Tuning an antibody Fv against a bacterial ribonuclease P protein

The target, the protein component of a bacterial ribonuclease P: MPPRPSRLTALFSSLASFIFGRERDRLKGTLKSRRAFQHIYDRGRRAVGDHVVVFAMPESDEIREAEGAVGIVASRKVGHSPHRSRAKRVMRAALREIRARQQVRGHLILVGRRTLITHRVRSTELAAELEQLLVRTGSLEASE

The starting antibody Fv: VH: EVKLVESGGDLVKPGGSLKLSCAASGFTFDDYLMSWVRQTPDKRLEWVATIIMDGDDKYYPDSVKGRFTISRDNAKNTLYLQIDSLKSEDTAIYFCARETQTTVLDYWGQGTSVTVSS VL: DIVMTQSPATLSVTPGDRVSLSCRASQTVYSGLHWYQQKSHESPRLLIKFASKLESGIPSRFSGSGSGSDFTLSINSVEPEDVGVYYCQNVVGQRYTFGGGTKLEIK

Modelled complex:
């Protein structure tokens, strides 16, 4: 069992979820370009789960975005602004749970479905579904 | 044994309408996306519609958007395609196909024939 | 739109021949390419998914290769029952694109 990180390491990890994510958050952060978003949406592999739809480009050198950049989408079908915000937070948390354990290749768009909210889906539940979808798109290697 | 059985194909005049059906059995229907693919007389395959498991999202190519409506009744294990404003280029055999979550059309029905002729 | 170009249009072979059917995409589609076989008076049947993964129940003489934009379906020893039309297909985003097909026939 690893020791608890030092205060500097803990602070660095906290800043990594905000600012050091300058590199890691840009590698795992938000797609910045409308053109890149449209390209992934139009050209990516689609996988449809119960609560999320994935559009993935695990192997593309045509995307000019930081490695691992992701689009997180919650349309009006999900509900009002608070519901859409919750859907985005749950999807982002689920992806972070996966990335804590595994390399996710390429770029993604995650689109929350209405059931994310109506079934009060938690990030751990969504992470399990998302992992299976990402294996199917080739964004994750199947584990043994 | 997965079975997909299309029906409703007919000879119709331009501007007419048809509703195609696809009866599904041998699998949990609402676990799958469903698609319609048509084969024109020159043997080309052309996708015309896809619907996700609960029917919330539907996808169409520009060539049929606005004229074709895909729908499903999960209680009856049935897929539908409403075809309006029929054109001669809509003449084809229309196949119902089961779609996996990753866009693979792993089972196809036998097809139903639509002919649009004046 | 992505164009899927298959060649040759027709391939005449002798049983036992090793054959290769080509499918080329106008843009990179990764390994997201699937192959279907359609025999006369039948519906299409899935042969290979994701460029190289053989569907359950398909004979091992069929194999697929390629990535990016160039893909090949191979039959390492053609049998008479392999006569038919072979289609490649890609789905990117919300678009499904089929190639024009390659007709395989026995001399």
């Amino acid at each position: 069992m690893p020791p608890r990180p030092s205060r500097l390491t803990a602070l660095f990890s906290s800043l990594a979820s905000f600012i050091f994510g300058r590199e890691r958050d840009r590698l795992k952060g938000t797609l910045k370009s409308r053109r890149a978003f449209q390209h992934i949406y139009d050209r990516g592999r689609r996988a449809v789960g119960d609560h999320v739809v994935v559009f993935a480009m695990p192997e593309s050198d045509e995307i000019r975005e930081a490695e691992g950049a992701v689009g997180i989408v919650a349309s009006r079908k999900v509900g009002h602004s608070p519901h859409r915000s919750r859907a985005k937070r749950v999807m982002r948390a689920a992806l972070r749970e996966i990335r804590a354990r595994q390399q996710v290749r390429g770029h993604l768009i995650l689109v929350g479905r209405r059931t994310l909210i109506t079934h009060r889906v938690r990030s751990t539940e969504l992470a399990a579904e998302l992992e299976q979808l990402l294996v199917r798109t080739g964004s994750l290697e199947a584990s043994e | 044994e997965v079975k997909l059985v299309e029906s409703g194909g007919d000879l119709v005049k331009p501007g007419g309408s048809l509703k195609l059906s696809c009866a599904a059995s041998g699998f949990t229907f609402d676990d799958y996306l469903m698609s319609w693919v048509r084969q024109t007389p020159d043997k080309r395959l052309e996708w015309v519609a896809t619907i996700i498991m609960d029917g919330d999202d539907k996808y169409y190519p520009d060539s049929v958007k606005g004229r074709f409506t895909i729908s499903r009744d999960n209680a009856k294990n049935t897929l539908y395609l409403q075809i309006d404003s029929l054109k001669s280029e809509d003449t084809a055999i229309y196949f119902c196909a089961r779609e996996t979550q990753t866009t693979v059309l792993d089972y196809w029905g036998q097809g139903t024939s639509v002919t649009v002729s004046s | 739109d992505i164009v899927m170009t298959q060649s040759p249009a027709t391939l005449s072979v002798t049983p036992g021949d090793r054959v290769s059917l080509s499918c080329r995409a106008s843009q990179t589609v990764y390994s997201g390419l699937h192959w279907y076989q359609q025999k006369s008076h039948e519906s299409p049947r899935l042969l290979i998914k994701f460029a190289s993964k053989l569907e359950s129940g398909i004979p091992s003489r069929f194999s697929g290769s390629g990535s990016g934009s160039d893909f090949t379906l191979s039959i390492n020893s053609v049998e008479p029952e392999d006569v038919g039309v072979y289609y490649c297909q890609n789905v990117v985003g919300q678009r499904y694109t089929f190639g024009g097909g390659t007709k395989l026939e026995i001399k």

The site centres on a target strand running from R45 to V48, with Y41, D42 and R43 on the preceding helix and D50 in the following loop. F55, M57, K77, R113, R114 and R136 also belong to this largely basic surface. Antibody residues are marked HC (heavy chain) or LC (light chain), and unmarked residues are the target's. Numbering is sequential along each chain and follows no antibody scheme. All structures and outcomes here are computed, not measured.

The first variant, HC Y59H with LC S31F, appears to impair predicted binding. In the starting design, HC Y59 in CDR-H2 rests against R46, and LC S31 in CDR-L1 hydrogen-bonds to R45. Histidine offers a smaller ring, and phenylalanine replaces a hydroxyl with bulk that cannot make the same bond. The variant cannot be placed reliably on the target, so either explanation is an inference. The starting design remains the running best.

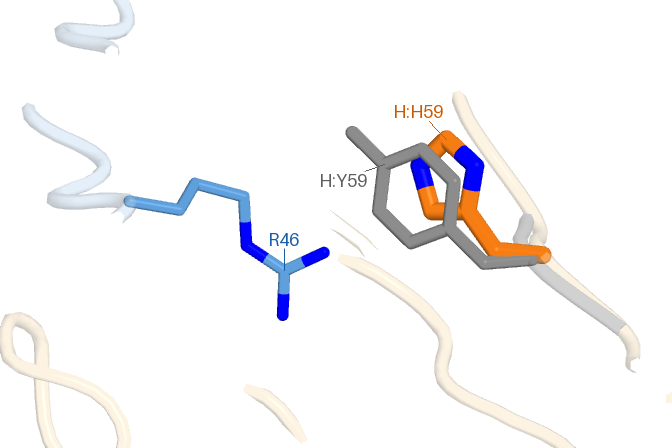
HC Y59H beside target R46, with the old side chain in gray, the new one in orange and the target in blue. Each close-up shows one of several predicted models, with close polar atoms joined by dashes; some don't hold up in repeat predictions, and the text doesn't count them.

The predicted effect of HC L33A, LC Y30P and LC Y96H on binding is a large reduction. Beforehand, HC L33 in CDR-H1 touches V48, LC Y30 in CDR-L1 lies across M57, E59 and S60, and LC Y96 in CDR-L3 hydrogen-bonds to R46. Shrinking all three plausibly strips away packing, and proline may also distort its loop. No dependable complex emerges, and the substitutions are dropped.

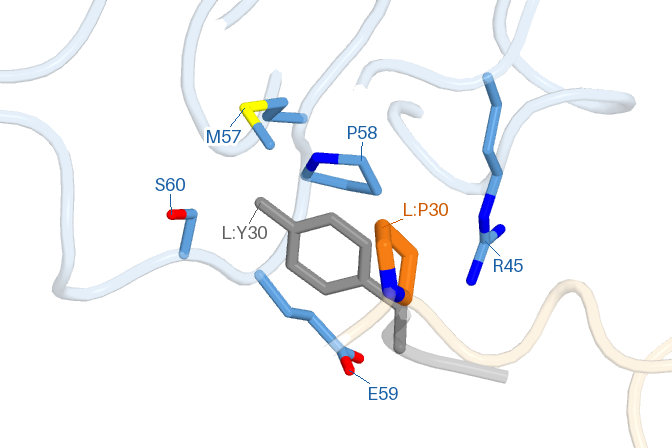
LC Y30P with target R45, M57, E59 and S60.

Given HC D57E, LC T28S and LC S31D, the model would expect improved binding. LC D31 turns the hydrogen bond to R45 into a salt bridge, a natural match for an arginine. In CDR-H2, HC E57 gives up the aspartate's salt bridge to K77 and only grazes S75, K77 and V111, while LC S28 loses a marginal contact with E62. The new charge pair is the likeliest contributor, though it is not tested alone. All three are carried forward.

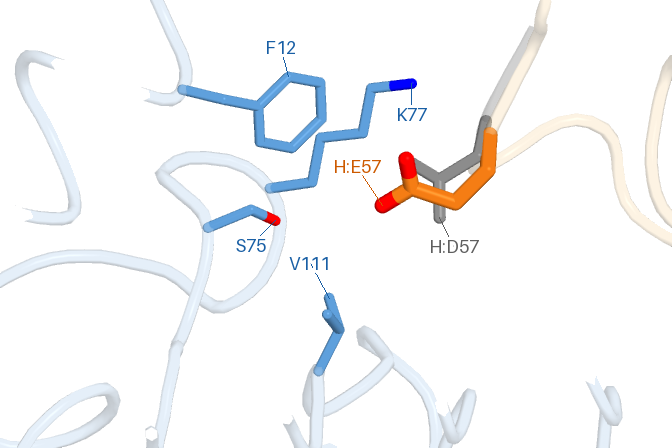
HC D57E with target S75, K77 and V111.

Combining HC D56W, LC Q27L and LC V92H appears to have essentially no effect on predicted binding. HC W56 leans on R114, where the aspartate had a salt bridge, and the backbone hydrogen bond to K77 goes. LC L27 trades a hydrogen bond to R43 for simple packing, and LC H92 touches D42 where valine touched R43. The antibody also shifts, separating HC Y59 from R46 and bringing LC Y30 to H39, R43 and E62. Gains and losses may cancel, and the running best is unchanged.

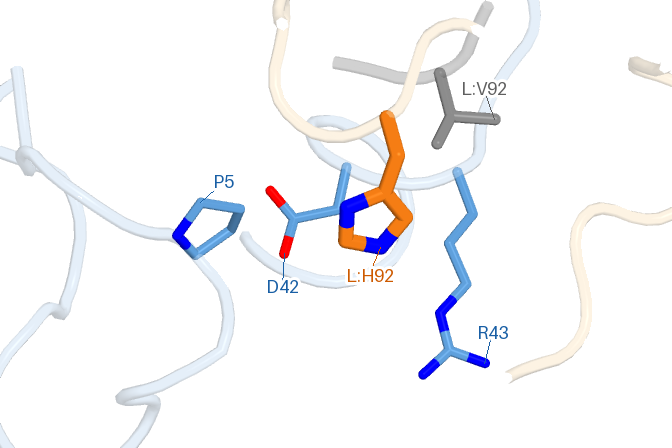
LC V92H with target D42 and R43.

Judged against the running best, the effect of HC Q101R with LC Y30F is a large improvement in predicted binding. HC Q101, in CDR-H3, hydrogen-bonds to the backbone of V48. The arginine pairs with V48 backbone to backbone, lies against it and forms a salt bridge with D50, so a positive side chain finds a partner even on this basic target. LC F30 keeps the tyrosine's contact with R45 but loses E59, and HC D56 gains a salt bridge to R113. Reaching D50 looks like the main gain, although the substitutions arrive together. Both are kept.

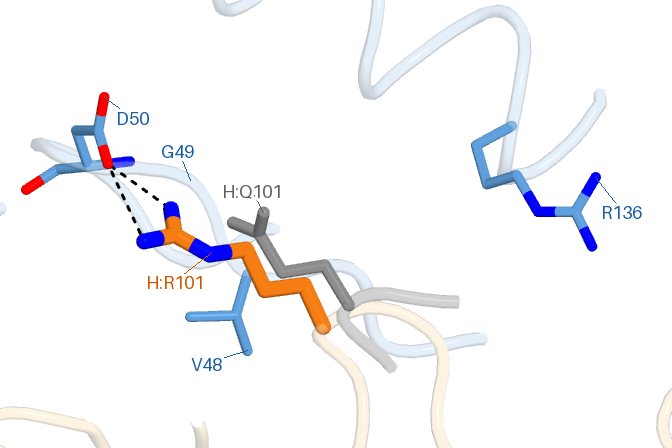
HC Q101R with target V48, G49, D50 and R136.

With HC R101Q and LC F30D, the model would expect diminished binding. Glutamine still hydrogen-bonds to D50 and makes a backbone hydrogen bond with R136, but the charge pair and the hold on V48 are gone. LC D30 hardly reaches R45, which suggests that a nearby arginine is not enough to make an acid useful. The salt bridge from HC E99 to R46 also disappears, despite some new packing elsewhere. Neither substitution is kept.

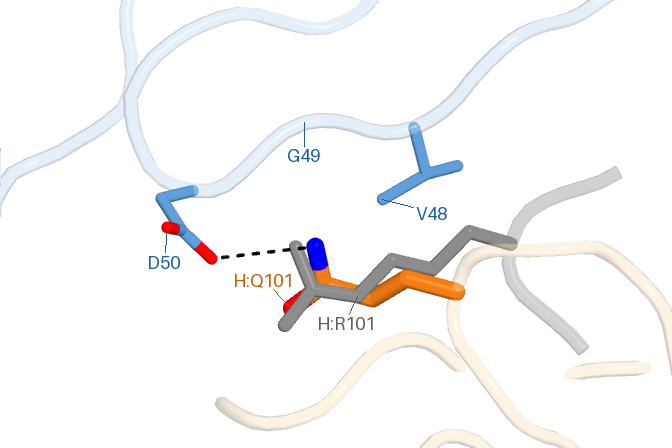
HC R101Q with target V48, G49 and D50.

HC R101L alone appears to impair predicted binding severely. As a single substitution, it shows directly that this position matters. Leucine could in principle cover V48, but it has nothing to offer D50, whereas even glutamine can donate a hydrogen bond. That reading is tentative because the variant has no trustworthy bound structure. The arginine stays.

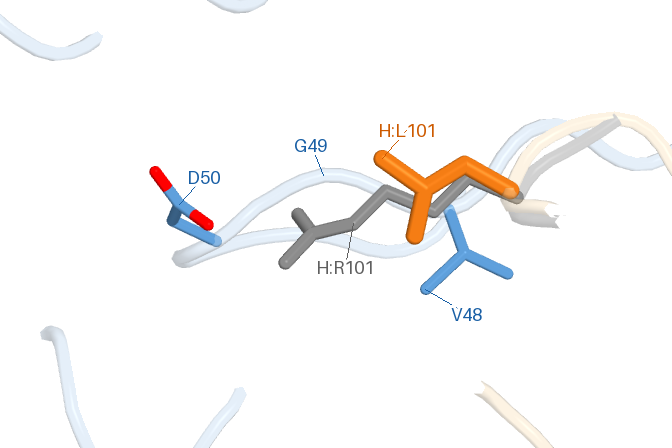
HC R101L with target V48, G49 and D50.

The effect of HC Y59L on computed binding is an improvement. The tyrosine sits against R46 and F55, while leucine only brushes L11 and R46, so the local contacts do not explain the gain. Elsewhere, HC I52 meets V48, and backbone hydrogen bonds form from HC D56 to K77 and from LC G93 to R46, although HC D56 loses contacts with R113 and R114. Leucine may let its neighbours settle better. Smaller size is no guarantee, since histidine here was part of a poorer variant. HC L59 joins the running best.

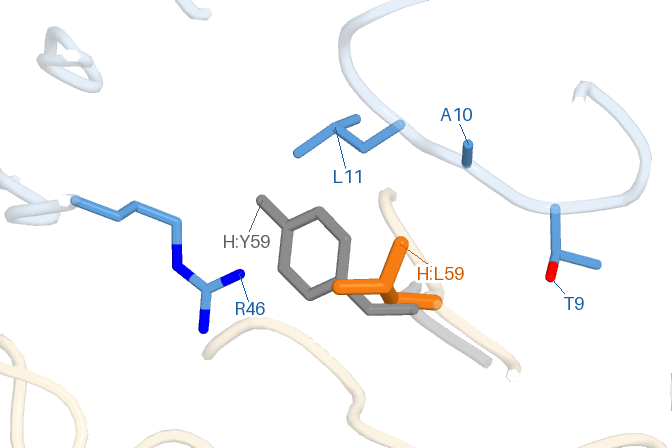
HC Y59L with target L11 and R46.

Given LC F30M and LC K53T, binding is expected to improve. Phenylalanine contacts R45, whereas the flexible methionine spreads over G44, R45 and M57, perhaps following the surface better than a rigid ring can. LC position 53, in CDR-L2, has no lasting contact with the target either way, though removing a lysine could ease long-range repulsion from the basic site. Their contributions cannot be separated, and both are carried forward.

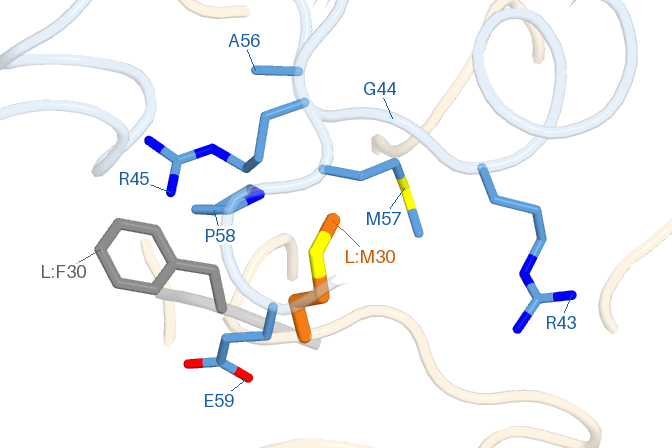
LC F30M with target G44, R45 and M57.

Together, HC L33N, HC R101Y and HC T103Q appear to weaken predicted binding greatly. In the running best, HC L33 and HC R101 both touch V48, the arginine pairs with D50, and HC T103 in CDR-H3 rests on R46. The variant puts a polar amide by the valine, removes the positive charge and lengthens the side chain next to R46. Any of these could be responsible, and there is no reliable complex to inspect. All are discarded.

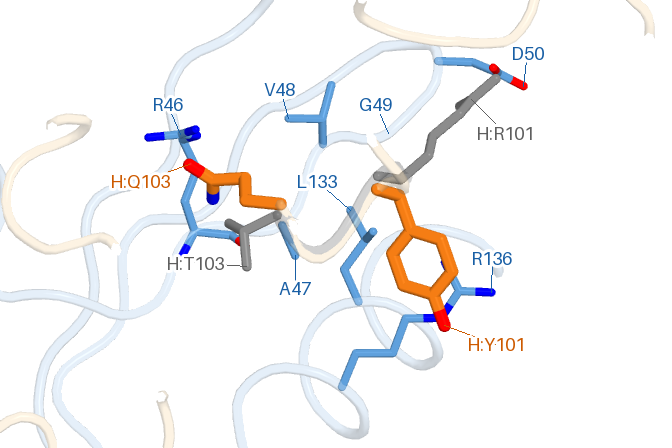
HC R101Y and HC T103Q with target R46, V48, D50 and R136.

The predicted effect of HC L59T with LC G93W is a large reduction in binding. HC T59 loses what was only a glancing contact with R46. LC G93, in CDR-L3, uses its backbone to hydrogen-bond with G44 and R46, while tryptophan instead bonds to the backbone of D42 and lies against D42 and R43. The antibody shifts, and although LC Q94 gains a hydrogen bond to R46, HC E57 parts from S75, HC T103 from R46 and LC M30 from G44. Glycine probably permits a close approach that a bulky ring prevents. The running best stands.

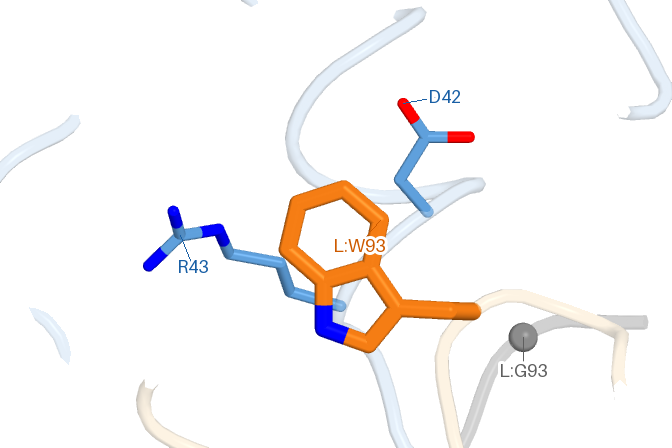
LC G93W with target D42 and R43.

Given HC R101N and LC Y96I, the model would expect greatly diminished binding. Asparagine preserves the backbone pairing and packing with V48, but it is short and neutral, and the D50 salt bridge is lost. Isoleucine provides neither the tyrosine's hydrogen bond to R46 nor its packing there. HC T103 also leaves R46, and LC M30 leaves G44 and M57. Holding V48 seems insufficient when these other contacts go, and neither substitution is kept.

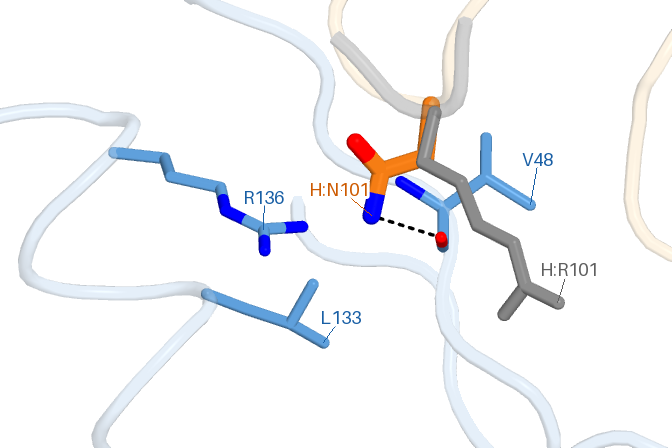
HC R101N with target V48, L133 and R136.

HC L33M with HC D56Y appears to impair predicted binding sharply. Methionine touches V48 just as leucine does. HC Y56 lies against R114 where the aspartate touched K77, and HC E57 swaps its hydrogen bond to S75 for a salt bridge with K77. These modest changes do not explain so large a drop. Nor is losing the acid a sufficient reason, given that the variant with HC W56 was about neutral. The pair is dropped.

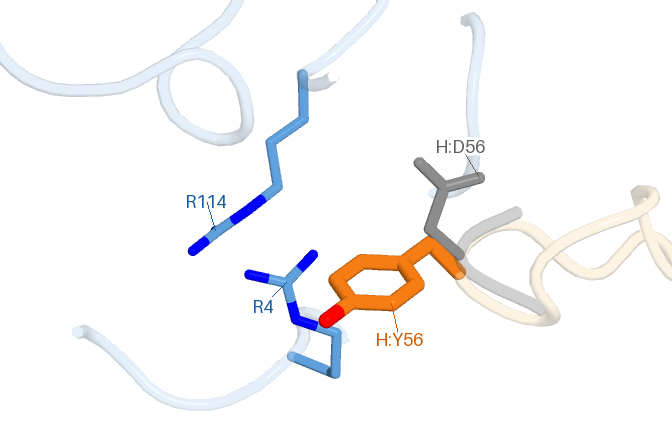
HC D56Y with target R4 and R114.

Against the running best, the effect of HC R101G with LC G93D is a large reduction in predicted binding. HC G101 has no side chain to cover V48 or reach D50, and it may loosen CDR-H3. LC D93 adds a side chain where the backbone approaches G44 and R46, so crowding could outweigh any attraction to the nearby arginines. The model finds no convincing placement to check this against, and both are set aside.

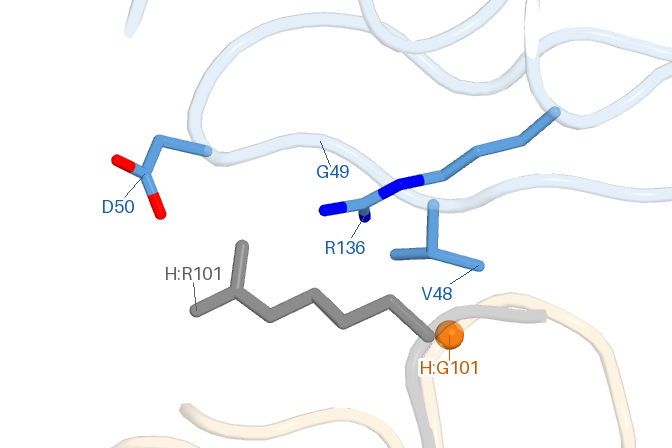
HC R101G with target V48, G49, D50 and R136.

The best design overall carries HC D57E, HC Y59L and HC Q101R, together with LC T28S, LC Y30M, LC S31D and LC K53T. It is predicted to bind far better than the starting Fv, and its interface is modelled with confidence.

Its sequence: VH: EVKLVESGGDLVKPGGSLKLSCAASGFTFDDYLMSWVRQTPDKRLEWVATIIMDGDEKLYPDSVKGRFTISRDNAKNTLYLQIDSLKSEDTAIYFCARETRTTVLDYWGQGTSVTVSS VL: DIVMTQSPATLSVTPGDRVSLSCRASQSVMDGLHWYQQKSHESPRLLIKFASTLESGIPSRFSGSGSGSDFTLSINSVEPEDVGVYYCQNVVGQRYTFGGGTKLEIK

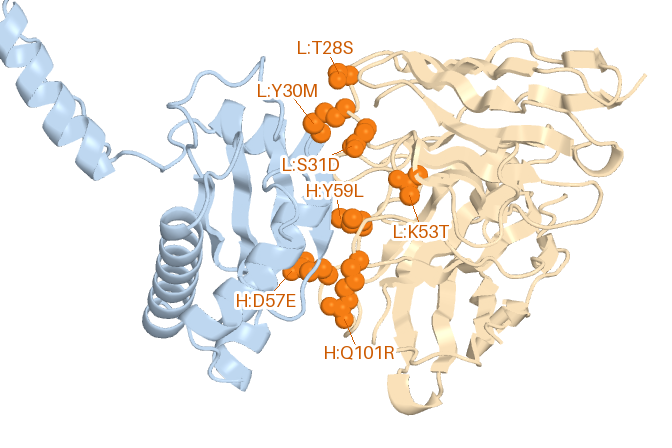
The whole final complex, with the target in pale blue, the antibody in pale orange and the side chains that differ from the start as orange spheres.

The predictions favor a binder that follows the target from R43 to D50 and matches its charges individually. At HC 101 they prefer arginine, which lies along V48 and reaches D50, and every variant that replaces it fares worse. Hydrophobic HC L33, HC I52 and HC M53 also cover V48. Acids suit the positions where they meet an arginine directly: LC D31 with R45, HC E99 with R46 and HC D54 with R113. R46 is further held by the ring and hydroxyl of LC Y96, by HC T103 and by the backbone of LC G93. Leucine is preferred over tyrosine at HC 59, and a flexible nonpolar side chain seems to suit LC 30.

The predictions argue most directly against leucine at HC 101. They also disfavor adding a side chain at LC 93, replacing LC Y96 or HC L33, and putting an acid or proline at LC 30, although those cautions rest on variants with several substitutions at once.